User: The target is a carboxypeptidase regulatory-like domain-containing protein from Pirellulaceae.

Target sequence: MFLLLAVGLFAGCMGGAGDRPDTGKVTGVVTLDGSPLEGATVMFQPTEGRPSAGETDSSGKYVLMYSVDVEGAKVGQHTVTISKENQKFDGDGELTSSKETVPSKYNQKTELSEEVASGENTIDFPLTSK

Starting nanobody, numbered sequentially: QVQLVETGGGLVQPGGSLRLSCAASGFTFTKTYIGWARQVPGKGLEWVSYILSGGFELYQDSVKGRFTISRDNAKSTVYLQMNSLKPEDTAVYYCATKDKPSASVKDANSWGQGTQVTVSS

In silico complex, binder last:
Amino acid sequence: MFLLLAVGLFAGCMGGAGDRPDTGKVTGVVTLDGSPLEGATVMFQPTEGRPSAGETDSSGKYVLMYSVDVEGAKVGQHTVTISKENQKFDGDGELTSSKETVPSKYNQKTELSEEVASGENTIDFPLTSK
Amino acid sequence: QVQLVETGGGLVQPGGSLRLSCAASGFTFTKTYIGWARQVPGKGLEWVSYILSGGFELYQDSVKGRFTISRDNAKSTVYLQMNSLKPEDTAVYYCATKDKPSASVKDANSWGQGTQVTVSS
């Protein structure tokens, strides 16, 4: 009984993998001044290769995606940016303004650096507006 | 009510290009992850590309560099520019929404009716 279940699980789980870098899953919570920061983009840029990104939900939680098929980010060191731009549009739908609402030390002038390990990573960002 | 309407499919020769459009209504477009999944004959449903609310683009490895997703928030429309098409890209392409990033097509909230793309050899 259990051997048949195990064989089925192995057969169903192992399709589709190609050559790709080692990745670790990354989740966490972003707060600004102690409150969850909803709708922010969290981007992990590795030393080499493509970035991973996620967006925070109403509780400030994010999950990084490397590709449509792969959650997480490359194993190794990353520069991290966190941004939330307020965008305004005119009556014709043209962008008229875009204002960053997260302090520049977390995006344009980011001081954030994190290491991603293989397996699961929980990385929180308790940001301050000062 | 949520509606997703795909257009732009058709028959094209290998190496050709097509541009798919998905007109969306009935939800807050600017706060939704939206993109394209496809049903390849004899295979399961798979994500091709989707774009996060903040504009970050995600691609399946087999289409990265050939396909480009974009969104026009003013028109509530998402596009898929498909270049250098291969017979393996033959599929029904569906516009779909989701509210969280994940690798699973089962996390999609809403689906369009699909548009056929056929790349003849």

All structures and binding changes here are computed predictions, unconfirmed by measurement.

What does Y50W+L58F+K100N do to the nanobody?

Model: Binder Y50 rests against target V68, binder L58 meets target M65 and S67, and binder K100 has no lasting partner. Predicted affinity increases, making this variant the template, the design that later mutations build on.

W50 still meets V68, F58 adds target A53 and V68, and N100 stays unengaged. The binder shifts, losing some contacts, including the backbone hydrogen bond from its Y59 to V68. The larger rings may compensate by covering this mostly nonpolar patch better.

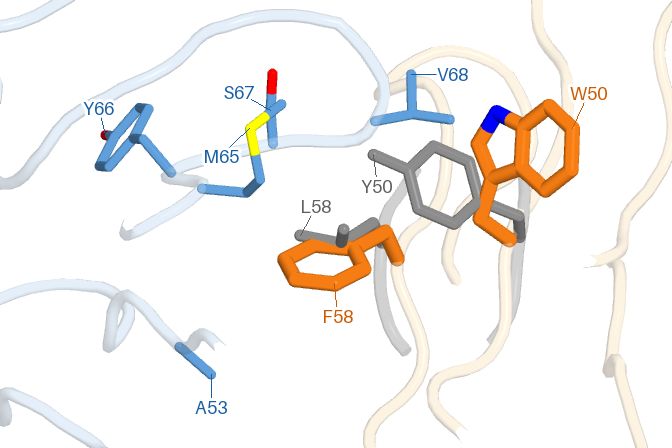
L58F and Y50W near target A53, M65 and V68, with old side chains gray, new ones orange and target residues blue. Only one of the repeated predictions is pictured each time, with dashes for its possible hydrogen bonds; the discussion ignores those that don't recur across predictions.

User: What about Y33T+L52F+S53T?

Model: Binder Y33 grazes target E55, binder L52 lies against target G54 and E55, and binder S53 hydrogen-bonds to E55. The calculation favors the combination, which becomes the template.

F52 also reaches target A53, while T53 leans on E55 and bonds to it through both backbone and side chain. As the pose shifts, binder F56 trades target P51 for T41. A flat ring plausibly suits the strand surface left open by target G54, though no single mutation can take the credit.

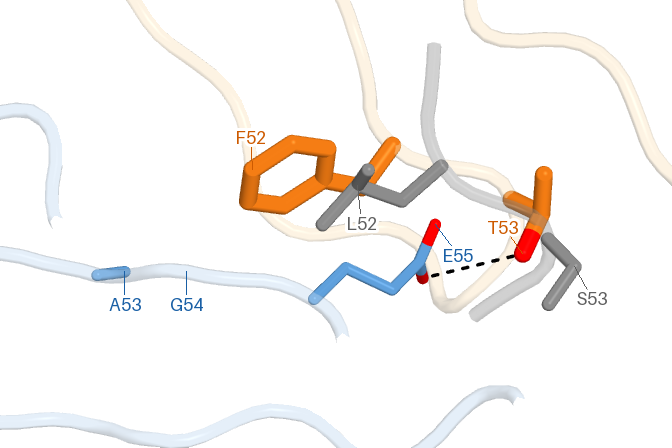
L52F and S53T beside target A53, G54 and E55.

User: How does T53H+F58S fare?

Model: Binder T53 holds target E55, and F58 covers the target patch of A53, M65, S67 and V68. Predicted binding is greatly reduced, so the template stays. No reliable binding arrangement emerges, perhaps because a hydroxyl and a large nonpolar ring disappear together.

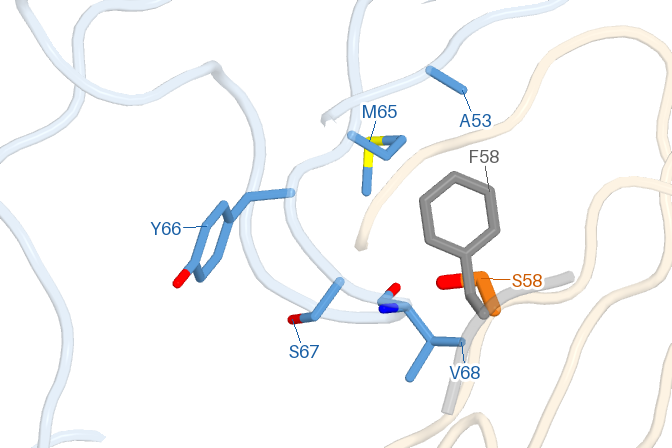
F58S beside target A53, M65, S67 and V68.

User: And F52R+S102N+K106S?

Model: Binder F52 spans target A53 to E55, binder S102 hydrogen-bonds to target E71, and binder K106 makes no consistent contact. The calculation strongly disfavors this round and cannot place the binder with confidence. Arginine might seem a partner for E55, but may cover the strand less well than a ring.

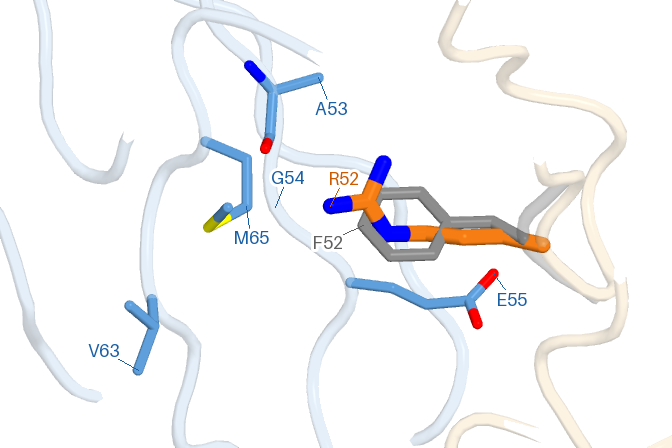
F52R overlaid on the template's pose, near target A53, G54 and E55.

User: What happens with G54L+F56I+F58W?

Model: The backbone of binder G54 bonds to target E55, F56 contacts target T41, M43 and A53, and F58 covers the M65 patch. Predicted affinity decreases sharply, and the binding geometry is uncertain. Leucine could strain the turn at binder position 54, and tryptophan could crowd the patch.

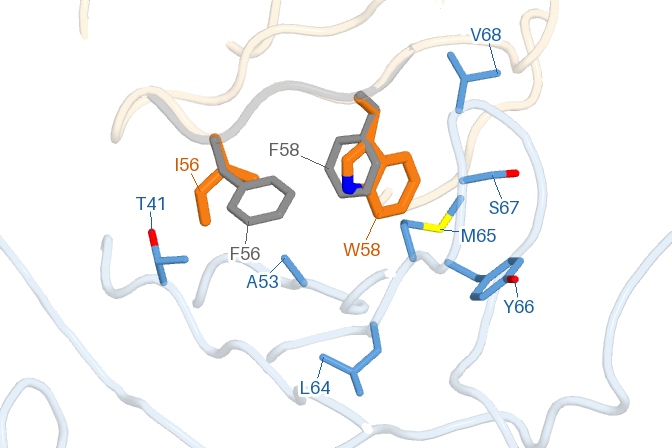
F58W and F56I overlaid on the template's pose, near target T41, A53, M65 and V68.

User: What does T53A+F58Y+S102V give?

Model: Binder T53 and S102 hydrogen-bond to target E55 and E71 respectively, while F58 sits on the M65 patch. This set is heavily disfavored by the calculation, with no dependable pose. Both glutamates lose hydroxyl partners, and tyrosine's added hydroxyl may be costly to bury.

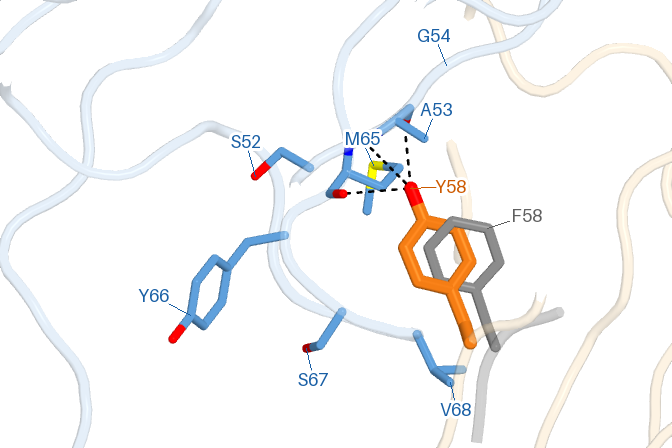
F58Y beside target A53, M65 and V68.

User: How about T53A+F58S+Y59Q?

Model: Binder T53 engages target E55, F58 fills the M65 patch, and Y59 only brushes target V68. Predicted binding drops steeply, and new contacts cannot be trusted. As in round three, losing the hydroxyl at 53 and the ring at 58 is a likely cause.

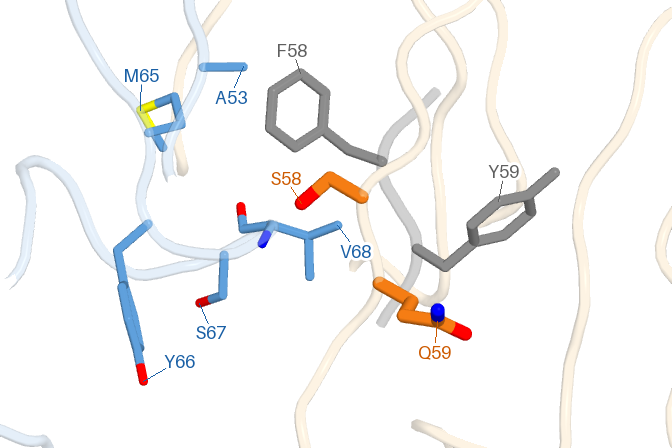
F58S and Y59Q near target M65, S67 and V68.

User: What is the effect of T33I+G54R+F58L?

Model: Binder T33 skims target E55, binder G54 bonds to it through the backbone, and F58 lies on the M65 patch. There is a large decrease in predicted affinity, with no settled placement. Returning to leucine probably gives up coverage, and arginine may not fit where glycine does.

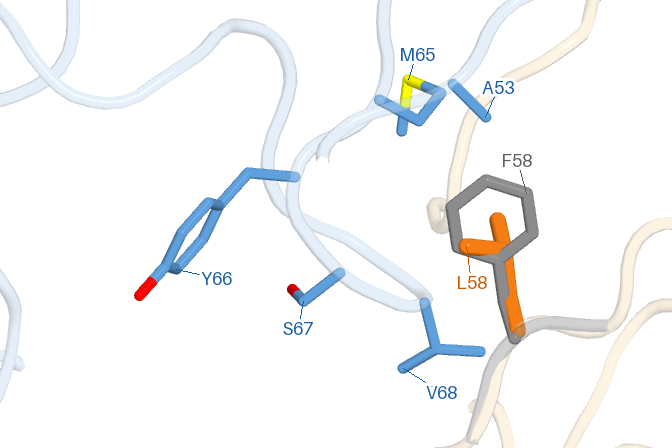
F58L overlaid on the template's pose, beside target A53, M65 and V68.

User: And F58I+Y59W+S102N?

Model: Binder F58 touches target A53, M65, S67 and V68, while binder Y59 grazes V68 and S102 bonds to target E71. Predicted binding is reduced, though less severely, and the round-two template remains.

I58 misses A53, W59 forms a backbone-to-backbone hydrogen bond with V68, and N102 bonds to the backbone of target K61 and V63. The shifted binder gains other contacts but loses the hydrogen bonds from its W50 to the V68 backbone and from its G54 to E55. The gains apparently do not repay those losses.

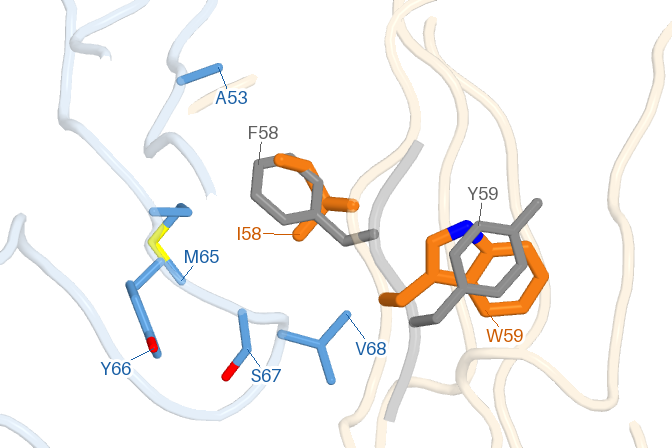
F58I and Y59W beside target A53, M65 and V68.

User: What comes of F56M+F58W+S102G?

Model: Binder F56 and F58 cover neighboring patches that share target A53, and S102 bonds to target E71. The calculation disfavors this by a wide margin and finds no convincing pose. Changing both rings may spoil their fit, while glycine may loosen CDR3.

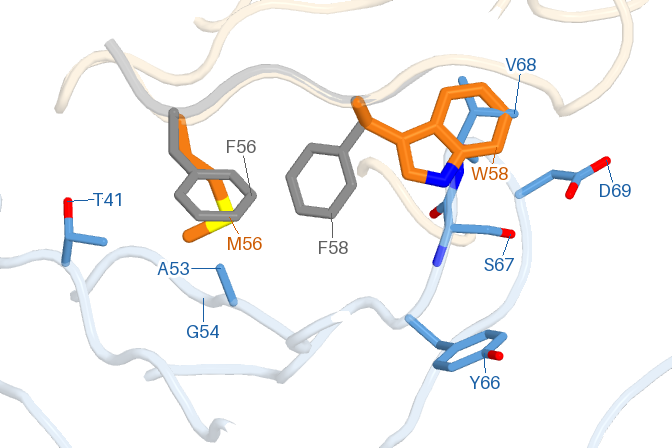
F58W and F56M overlaid on the template's pose, near target T41, A53 and V68.

User: What about T53S+P101A?

Model: Binder T53 presses against and hydrogen-bonds to target E55, and binder P101 contacts target M65. Predicted binding is improved, and this becomes the template.

S53 keeps the bonding to E55, so threonine's methyl seems dispensable. A101 only lightly meets target V63, M65 and E71. Binder S102 loses its bond to E71, but binder A103 gains target D69 and V70. Removing proline may let CDR3 settle differently, although neither mutation is tested alone.

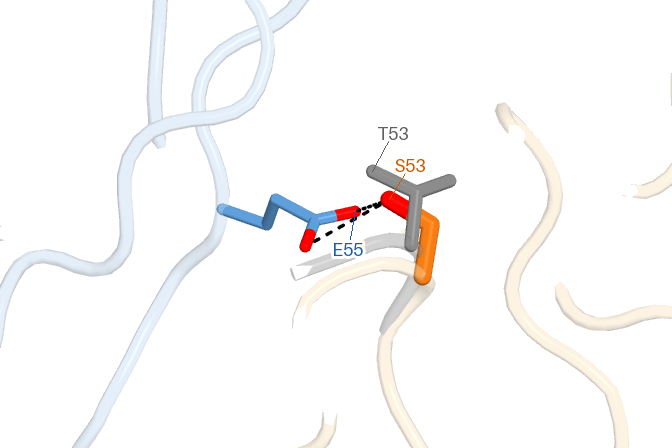
T53S beside target E55.

User: How does F52Y+F56M compare?

Model: Binder F52 covers target A53 to E55, and binder F56 meets target T41, M43 and A53. Predicted affinity decreases greatly.

M56 keeps the same partners, but Y52 loses A53. The binder moves, breaking the W50 hydrogen bond and F58 contact with V68, and bringing its D61 and D99 near target D69 and D57. Even these conservative changes seem to upset the seating, with charge repulsion a possible added cost.

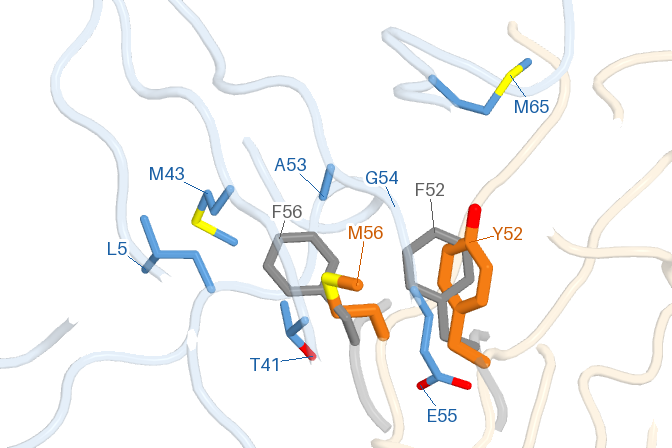
F56M and F52Y near target T41, M43, A53 and E55.

User: And T33Y+F52N+G54N?

Model: All three border target E55: binder T33 marginally, F52 by lying along the strand, and binder G54 through a backbone bond. The set is strongly disfavored by the calculation, leaving the pose unresolved. Small, polar asparagine probably cannot replace the ring at 52 and may disturb the turn at 54.

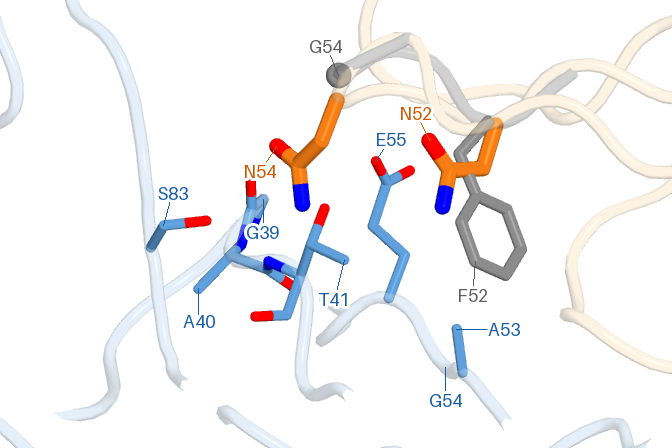
F52N and G54N overlaid on the template's pose, near target T41, A53 and E55.

User: What does F58L+A101Y+A103D do?

Model: Binder F58 covers the M65 patch, A101 brushes target V63, M65 and E71, and A103 nestles against target M65, D69, V70 and E71. Predicted binding is much reduced.

L58 loses target A53, Y101 meets target D57, K61 and V63, and D103 has no stable partner. The pose shifts and binder W50 loses its bond to V68. Repulsion of the new aspartate by D69 and E71 plausibly adds to the loss of the ring.

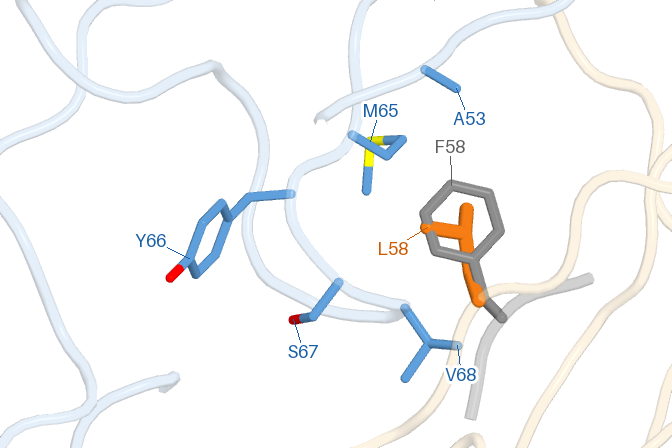
F58L beside target A53, M65, S67 and V68.

User: What about F56W+A101Y+A103R?

Model: Binder F56 rests on target T41, M43 and A53, A101 sits loosely by target M65, and A103 contacts M65 and the target loop from D69 to E71. Predicted affinity falls far below the template's, with no trustworthy pose. Arginine complements that loop's charge, but three larger side chains may be too much to accommodate.

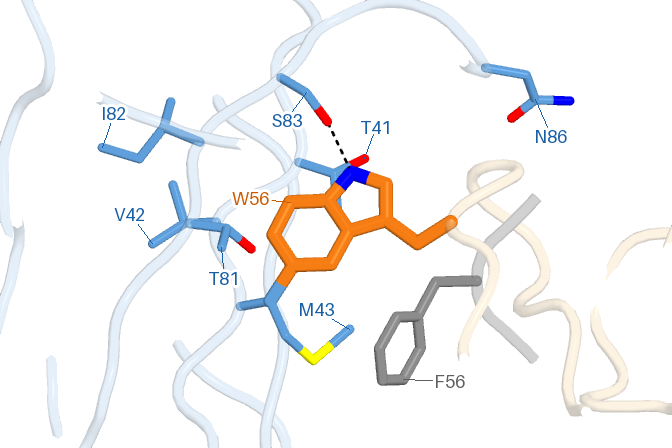
F56W near target T41, M43 and S83.

User: Which design comes out best, and what does this target want?

Model: The round-eleven template leads, with predicted binding far better than at the start. It carries Y33T+Y50W+L52F+L58F+K100N+P101A, with position 53 back to serine.

Final sequence: QVQLVETGGGLVQPGGSLRLSCAASGFTFTKTTIGWARQVPGKGLEWVSWIFSGGFEFYQDSVKGRFTISRDNAKSTVYLQMNSLKPEDTAVYYCATKDNASASVKDANSWGQGTQVTVSS

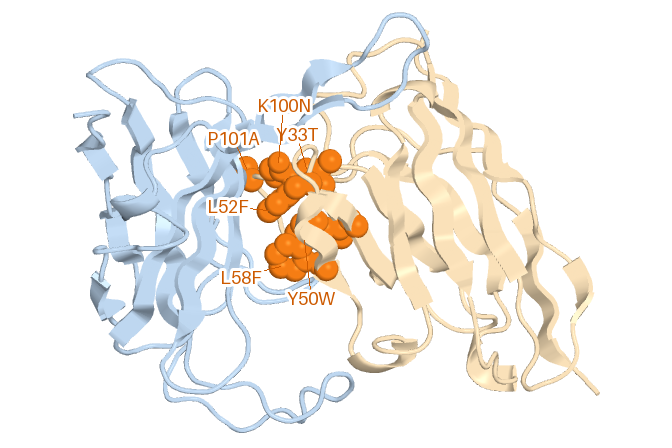
The whole final complex, with the target pale blue, the binder pale orange and side chains that differ from the start as orange spheres.

The predictions favor an aromatic CDR2 face, with phenylalanines at 52, 56 and 58 gathered around target A53. Binder W50 covers target M65 and V68 and bonds to the V68 backbone, with framework W47 alongside. For target E55, they favor a small hydroxyl side chain at binder position 53 and glycine at 54. In CDR3, small residues at 101 and 103 appear to suit the surface around target M65 and E71. Binder K31 and D61 form modelled salt bridges with target E38 and R50, though no round tests them.

The calculation disfavors every variant that replaces one of the three phenylalanines, even with another aromatic, as well as those that remove the hydroxyl at 53, enlarge 54, or put tyrosine at 101 and a charge at 103. Because mutations always come in groups, these preferences for individual positions remain inferences.